Scientist: The target is an XRE family transcriptional regulator from Bacilli, possibly just one domain of it, and the binder is a nanobody.

Target sequence: MNKTIGKNITTRRHQLKMTQEQLAELSNLSVNYISKIERGTTPNISAKTLYRLAKGLNVPMENLLKEETTYTTNIGPYQQQLETFLNQYPREEAEQLSKSILKLLKSQLPITKES

Starting design: QVKLEESGGGLVQAGGSLRLSCAASGSLSSNYDMGWFRQAPGKEREFVADISLGDGSTYYADSVKGRFTIYRDNYKNTVYLQMNSLKPEDTAVYYCNAGGPYRREDYWGQGTQVTVSS

Folding the sequences together gives this model.
Amino acid sequence: MNKTIGKNITTRRHQLKMTQEQLAELSNLSVNYISKIERGTTPNISAKTLYRLAKGLNVPMENLLKEETTYTTNIGPYQQQLETFLNQYPREEAEQLSKSILKLLKSQLPITKES
Amino acid sequence: QVKLEESGGGLVQAGGSLRLSCAASGSLSSNYDMGWFRQAPGKEREFVADISLGDGSTYYADSVKGRFTIYRDNYKNTVYLQMNSLKPEDTAVYYCNAGGPYRREDYWGQGTQVTVSS
């Protein structure tokens, strides 16, 4: 089970072109601990830890437990196309474009609650 | 606050040896690990070896098994990496790491360069 979980995390992280440091930031875990989990050397992985990893990897927690290789991501084809399009630019330019797109979308999203 | 200071890097010919040291100042929990990661230019940082501060268990990346040995001085907060039979592909900046499972418990040194010439 631990080797299966570790392999699934590595596979998904590589699908996202994500480093262990990026996953550590998104999951609020240490790089050392993610490295141990991926190597299968962590004896017990808590449900909370697995949940943090699943959120950082943008998949349901169940996907990290399964040995099947055919499970798909939660993002749809147009979100995937947008990511692929942005990847045509050099990394620094793609990040600046993404930042500008996020600012635009945040300024135009409906406000459902005032706080 | 834990601070990590690496030493022992340098230039060495293929087949040679180096010993890296990492000294920790401050208190480390016995449930932490200490160890080494490395990063070659343009590559992702990768695990090399670690040792548990609790039970002394060691783990190695497959690429270094049999050539590298990690060990700890029980009376100092110091971990050593003995690197034998060095290869050009071992050329990297080696970073000492200490910590537990959470990001706030993750400590890193500034790195020491190891260059292996053919």
């Amino acid at each position: 089970m631990n080797k299966t979980i570790g392999k699934n995390i590595t596979t998904r992280r590589h699908q996202l072109k994500m480093t262990q440091e990026q996953l550590a930031e998104l999951s609020n875990l240490s790089v050392n601990y993610i490295s141990k989990i991926e190597r299968g050397t962590t004896p017990n992985i808590s449900a909370k830890t697995l949940y943090r990893l699943a959120k950082g990897l943008n998949v349901p927690m169940e996907n990290l437990l399964k040995e099947e290789t055919t499970y798909t991501t939660n993002i749809g084809p147009y979100q995937q196309q947008l990511e692929t399009f942005l990847n045509q630019y050099p990394r620094e330019e793609a990040e600046q474009l993404s930042k500008s797109i996020l600012k635009l979308l945040k300024s135009q999203l409906p406000i459902t609650k005032e706080s | 606050q834990v601070k990590l200071e690496e030493s022992g890097g340098g230039l060495v010919q293929a087949g040679g040896s180096l010993r890296l040291s990492c000294a920790a100042s401050g208190s480390l929990s016995s449930n932490y690990d200490m160890g080494w990661f490395r990063q070659a230019p343009g590559k992702e940082r990768e695990f090399v070896a670690d040792i548990s501060l609790g039970d002394g268990s060691t783990y190695y990346a497959d690429s270094v098994k049999g050539r590298f040995t990690i060990y700890r001085d029980n009376y100092k907060n110091t971990v050593y990496l003995q690197m034998n039979s060095l290869k050009p592909e071992d050329t990297a900046v080696y970073y000492c790491n200490a910590g537990g499972p959470y990001r706030r418990e993750d400590y890193w040194g500034q790195g020491t360069q190891v260059t292996v010439s053919s």

With each chain numbered sequentially, how does the nanobody sit?

Colleague: Its CDR3 lies along the target's N28–S30 loop and the helix that follows. Binder G100, P101, R103 and D106 make hydrogen bonds involving backbone atoms there, while framework F37, F47 and W108 rest on target S35, R39 and V31. Binder D33, E44 and D50 form salt bridges with target K36, R13 and R39. However believable they sound, these structures and all the binding effects are computed, not measured.

Scientist: In the first round, does D to T at position 106 sacrifice binding strength?

Colleague: Yes, predicted strength drops. Binder D106 packs on target S30 and hydrogen-bonds to the V31 backbone, whereas the mutant has no reliable pose. Threonine may be a poor substitute for a carboxylate there. The starting design remains the parent sequence.

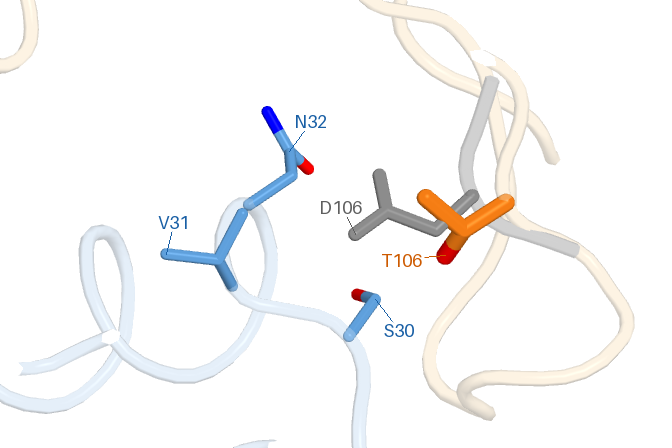
D to T at position 106 near target S30, V31 and N32, with the old side chain gray, the new one orange and target residues blue. In every panel, a dashed line is a polar contact in that particular model; the discussion ignores those that don't recur across predictions.

Scientist: Do P to I at position 101 and R to Y at 103 make the association less stable?

Colleague: Yes, it is predicted to be less stable. Binder P101 hydrogen-bonds to target S30 and packs on Y33, and binder R103 lies across target E25, N28 and L29. The mutant cannot be placed with confidence, and neither mutation can be singled out.

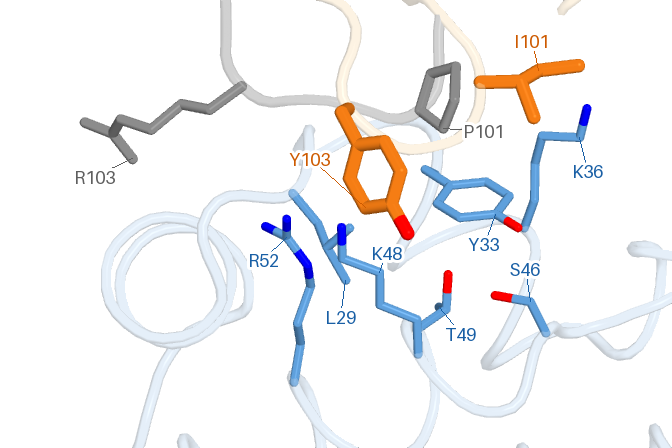
P to I at 101 and R to Y at 103, overlaid on the earlier pose near target L29, Y33 and R52.

Scientist: How would you describe the impact of Y to Q at position 59?

Colleague: Positive, the prediction says. Both side chains at this CDR2 position pack on target T41, so the contacts don't explain the gain. This becomes the parent sequence.

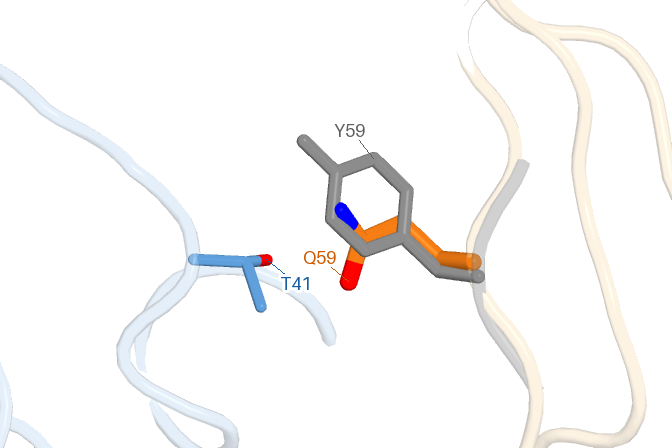
Y to Q at position 59 beside target T41.

Scientist: Consider G to Q at position 100 with R to S at 103. Do they raise, lower or preserve binding?

Colleague: They lower predicted binding sharply. Binder Q100 only grazes target S30, where glycine made a backbone hydrogen bond. Binder S103 bonds to the S30 backbone in place of P101 and gives up arginine's packing, which suggests CDR3 has slipped.

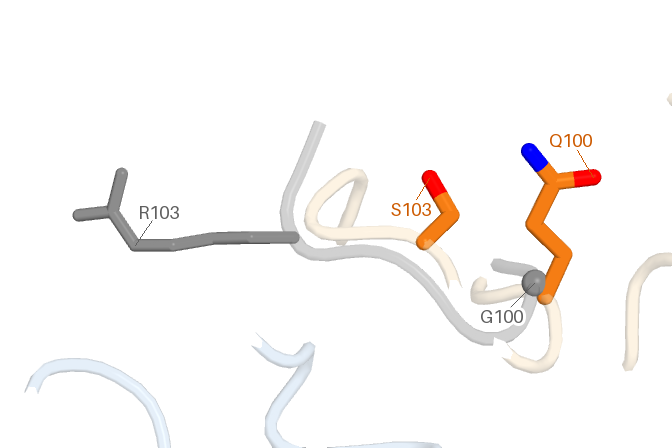
G to Q at 100 and R to S at 103, with the old binder overlaid on the new pose and no target residue close enough to draw.

Scientist: I'm worried P to T at position 101 and Y to R at 102 might wreck binding. Should I be?

Colleague: No, predicted binding hardly moves. Binder T101 keeps the backbone pairing with target S30 and the packing on Y33. Binder R102 trades tyrosine's packing on target L29 and R52 for a hydrogen bond to the N28 backbone, perhaps offset by its like charge near R52. The parent sequence stays.

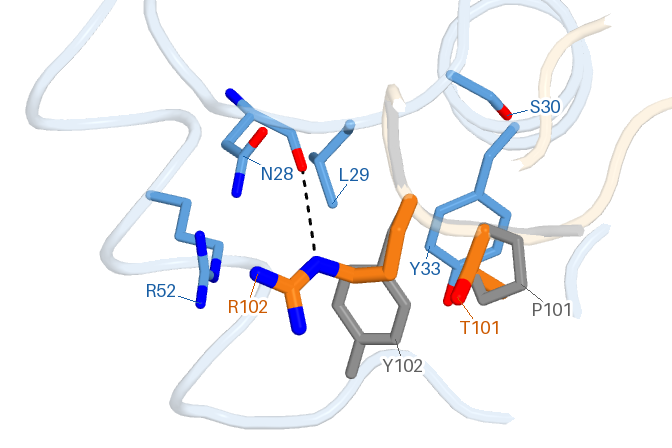
P to T at 101 and Y to R at 102 near target N28, S30, Y33 and R52.

Scientist: Does R to W at position 103 sacrifice binding strength?

Colleague: Yes, a great deal in the prediction. Tryptophan packs only on target L29, losing E25 and the packing and backbone bond with N28. A rigid ring probably cannot follow this surface as arginine's flexible chain does, and it brings no positive charge to the acidic E25.

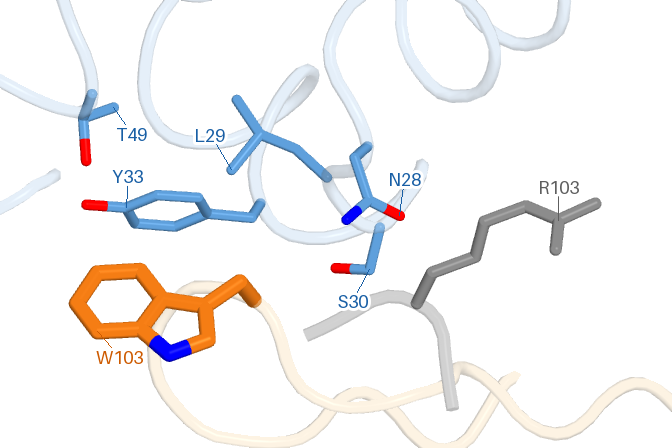
R to W at position 103 near target N28, L29 and S30, with the old binder overlaid on the new pose.

Scientist: Does R to N at position 103 make the association less stable?

Colleague: Yes, it is modelled as much less stable. Asparagine merely brushes target L29 and S30, and binder P101 loses its backbone pairing with S30 and its packing on Y33. Despite new hydrogen bonds elsewhere, a short, neutral side chain here seems to unsettle its neighbours.

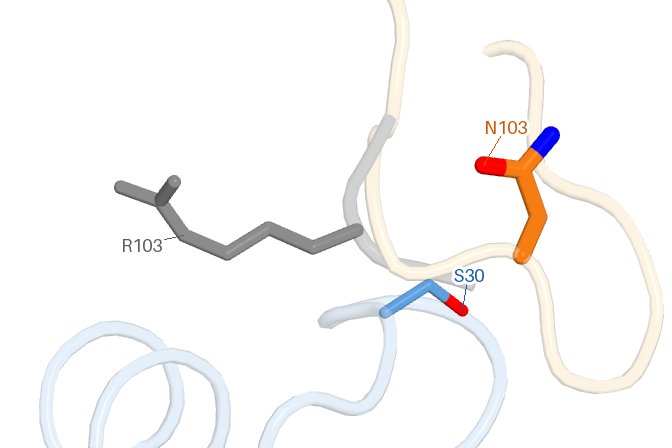
R to N at position 103 near target S30, with the old binder overlaid on the new pose.

Scientist: How would you describe the impact of Q to K at position 59 with R to S at 103?

Colleague: Negative, by the prediction. Binder K59 still packs on target T41, but S103 again moves to target S30, now also touching Y33. Binder G100 loses its bond to S30, and binder D50 its salt bridge with target R39. The lysine's share of the loss is unclear.

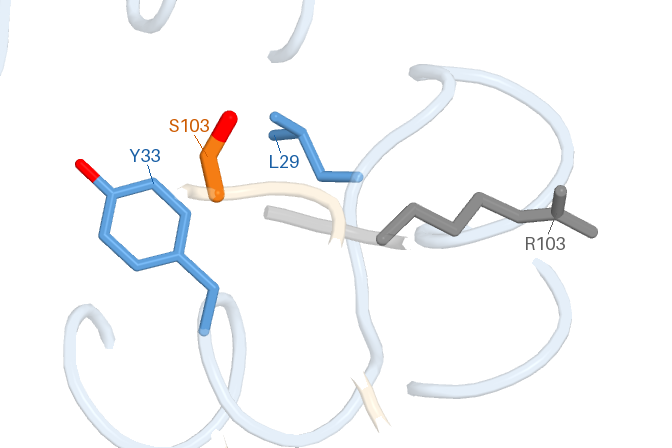
R to S at position 103 near target L29 and Y33, with the old binder overlaid on the new pose.

Scientist: Consider Q to Y at position 59 with R to I at 103. Is binding raised, lowered or preserved?

Colleague: Lowered, as computed. Binder I103 keeps only the packing on target N28. Binder Y59 still touches target T41, but it reverses the earlier favorable mutation, so both may contribute.

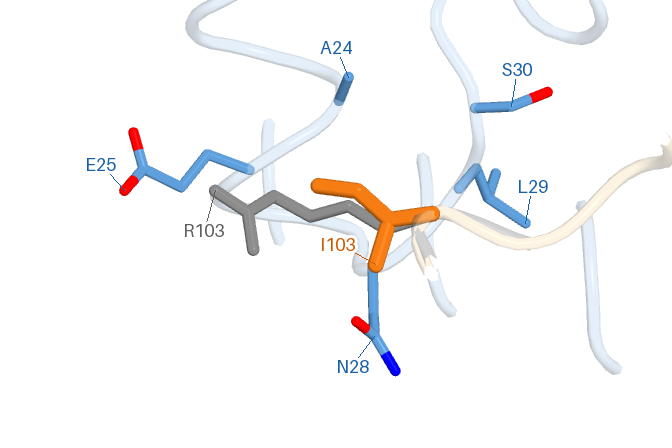
R to I at position 103 near target E25, N28 and L29.

Scientist: Should I worry about N to G at position 97 and Y to G at 102?

Colleague: Yes, binding is predicted to worsen greatly, and no dependable pose emerges. Binder N97 hydrogen-bonds to target N32, and binder Y102 covers target L29 and R52. Glycines remove both side chains and may make CDR3 too floppy.

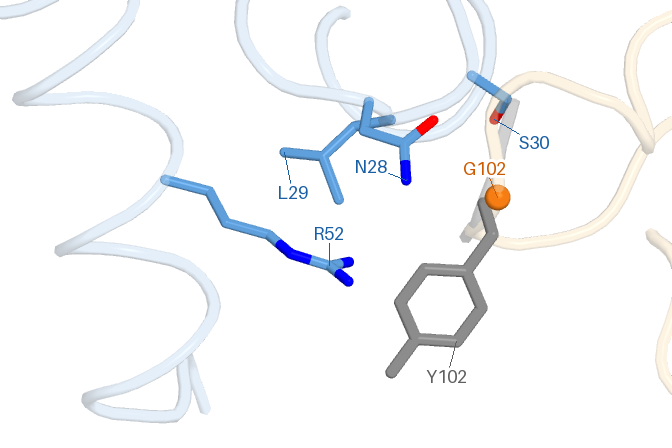
Y to G at position 102 near target N28, L29 and R52.

Scientist: Do G to N at position 99 and R to E at 103 sacrifice binding strength?

Colleague: Yes, the expected loss is large, and the pose is uncertain. Binder G99 scarcely contacts target N32, though glycine may help shape the loop. At 103, glutamate would put a negative charge near target E25, a plausible but unconfirmed source of repulsion.

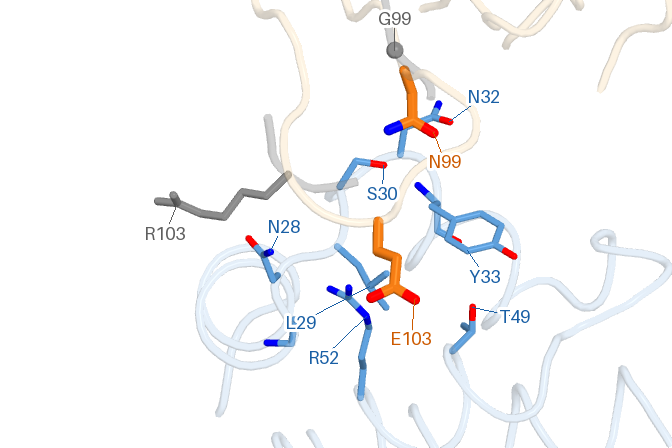
G to N at 99 and R to E at 103, overlaid on the earlier pose near target N28, L29 and N32.

Scientist: Do P to Y at position 101 and D to E at 106 make the association less stable?

Colleague: No, it is predicted to become more stable. Binder Y101 keeps proline's contacts with target S30 and Y33. The longer E106 packs on target S30 and V31 and hydrogen-bonds to the backbone of both V31 and N32. That suits a carboxylate, since a helix's first turn exposes backbone NH groups, though the two mutations share the credit. Binder D50 switches its salt bridge from target R39 to K36, and binder N97 loses its bond to N32. This is the new parent sequence.

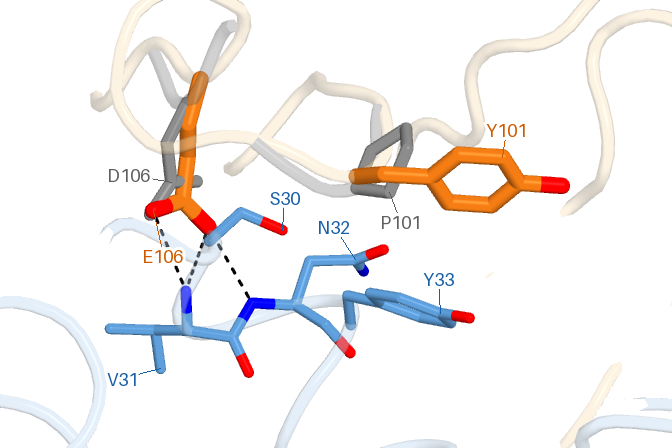
P to Y at 101 and D to E at 106 against target S30, V31, N32 and Y33.

Scientist: How would you describe the impact of Y to V at position 101 with R to F at 103?

Colleague: Strongly negative, in the model. Binder V101 loses its bonds to target S30 and just skims Y33 and K36. Binder F103 bonds to S30 through its backbone, abandoning arginine's packing on target A24, E25, N28 and L29. The loop appears to slide again.

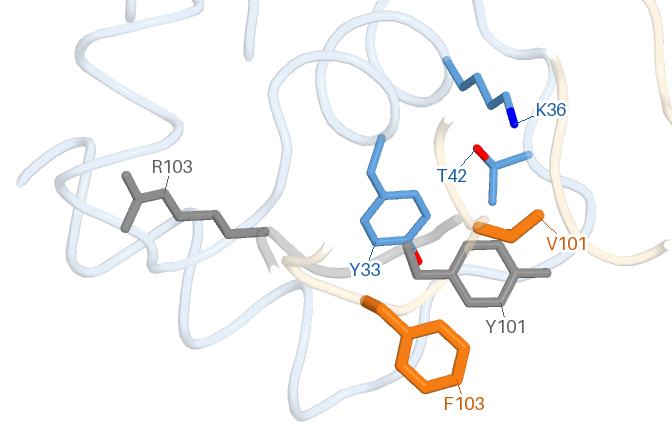
Y to V at 101 and R to F at 103 near target Y33 and K36, with the old binder overlaid on the new pose.

Scientist: Consider R to H at position 103 with E to Y at 106. Do they raise, lower or preserve binding?

Colleague: They lower it substantially in the prediction. Binder H103 retains arginine's packing partners but is mostly uncharged. Binder Y106 still packs on target S30 and V31 but loses both hydrogen bonds to the helix backbone, and binder D50 lets go of target K36. Packing alone seems insufficient.

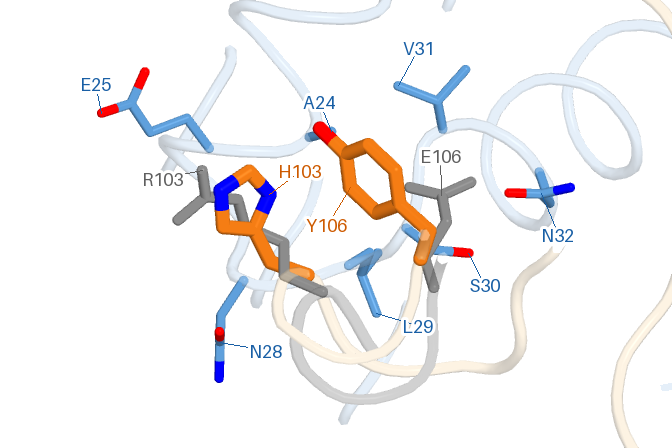
R to H at 103 and E to Y at 106 near target E25, N28, V31 and N32.

Scientist: I'm worried R to K at position 103 might wreck binding. Should I be?

Colleague: No, it is expected to leave binding about the same. Lysine gives up target A24 and L29 but packs on E25 and N28, forms a salt bridge with E25 and pairs with the N28 backbone. Length and positive charge appear to be what this position needs. The parent sequence keeps arginine.

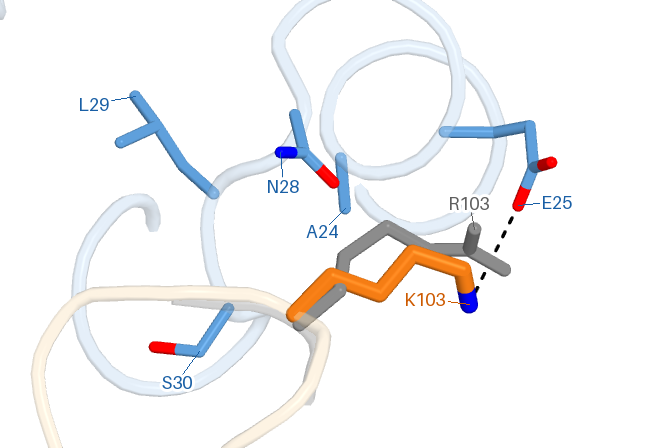
R to K at position 103 near target E25, N28 and L29.

Scientist: Do N to L at position 97 and G to Y at 100 sacrifice binding strength?

Colleague: Yes, predicted strength falls steeply. Binder L97 packs on target N32, which asparagine was hardly touching, but Y100 loses glycine's bond to target S30 and finds no lasting contact. Binder Y101 loses its backbone pairing with S30 too. The loop may have no room for a side chain at 100.

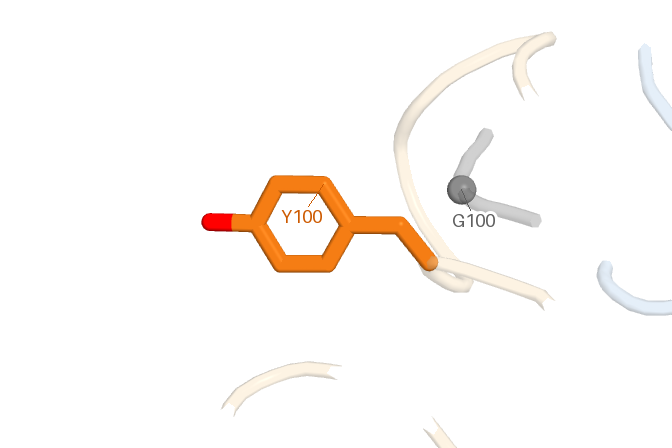
G to Y at position 100, with no target residue close enough to draw.

Scientist: Does Y to V at position 102 make the association less stable?

Colleague: No, computed stability is about the same, and the parent sequence stands. Valine only lightly touches target L29, where tyrosine packed, and binder D50 loses its bridge to target K36. Neither contact looks essential.

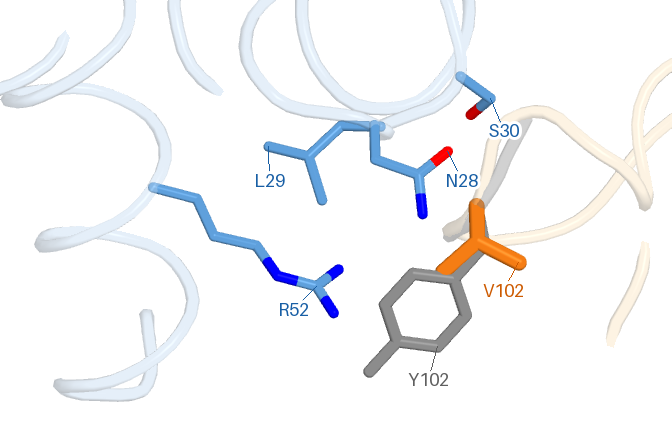
Y to V at position 102 near target N28, L29, S30 and R52.

Scientist: How would you describe the impact of G to L at position 100 with Y to R at 102?

Colleague: Very negative, as predicted. Binder L100 has no stable contact, and Y101 loses its pairing with the target S30 backbone and its packing on Y33. Binder R102 leaves target L29 for Y33 and the N44 backbone. Arginine at 102 was tolerated in another background, so I suspect the lost glycine.

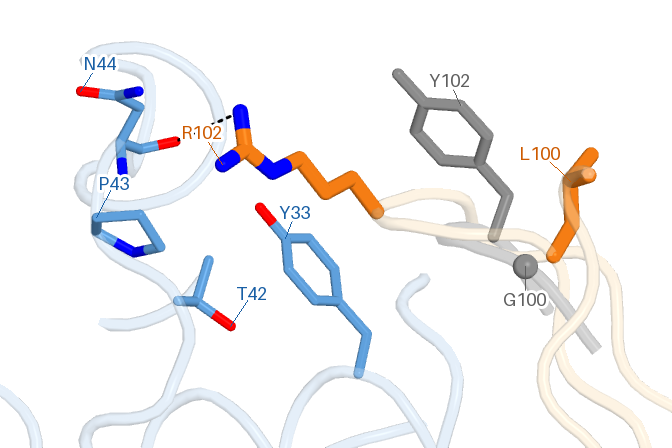
G to L at 100 and Y to R at 102 near target Y33 and N44, with the old binder overlaid on the new pose.

Scientist: Which design comes out best overall?

Colleague: The one carrying Y to Q at 59, P to Y at 101 and D to E at 106. It is predicted to bind far better than the start, with moderate confidence in the interface.

Final design: QVKLEESGGGLVQAGGSLRLSCAASGSLSSNYDMGWFRQAPGKEREFVADISLGDGSTQYADSVKGRFTIYRDNYKNTVYLQMNSLKPEDTAVYYCNAGGYYRREEYWGQGTQVTVSS

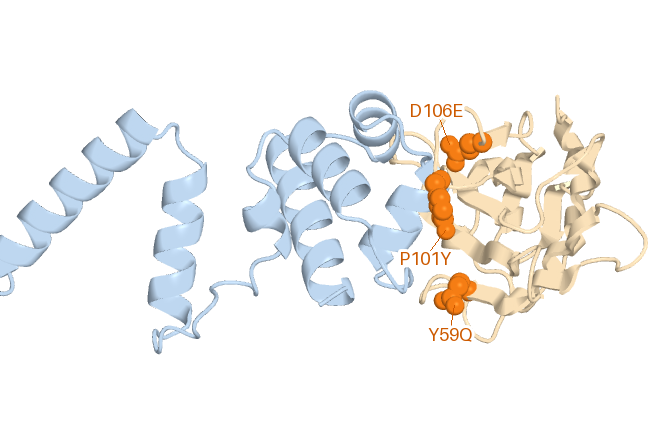
The final complex, with the target pale blue, the binder pale orange and side chains that differ from the start as orange spheres.

Scientist: So what does this target want from a binder?

Colleague: The predictions favor a CDR3 held against target S30 by the backbone of binder positions 100 and 101. That appears to call for glycine at 100, although it was never changed alone, while 101 can keep the pairing as tyrosine, proline or threonine. They favor long, positive arginine or lysine at 103 beside target E25, and an acid at 106, glutamate in the best design, for the V31 and N32 backbone. Glutamine beats tyrosine at 59, and 102 is fairly forgiving.

Around that core, binder F37, F47 and W108 cover target V31, S35 and R39. Binder D33 and D50 pair with target K36, and binder E44 and R45 with target R13 and E21, though none of these positions was varied. The predictions argue against bulk at 100, short, aromatic or acidic residues at 103, losing the carboxylate at 106, and stripping both 97 and 102 to glycine.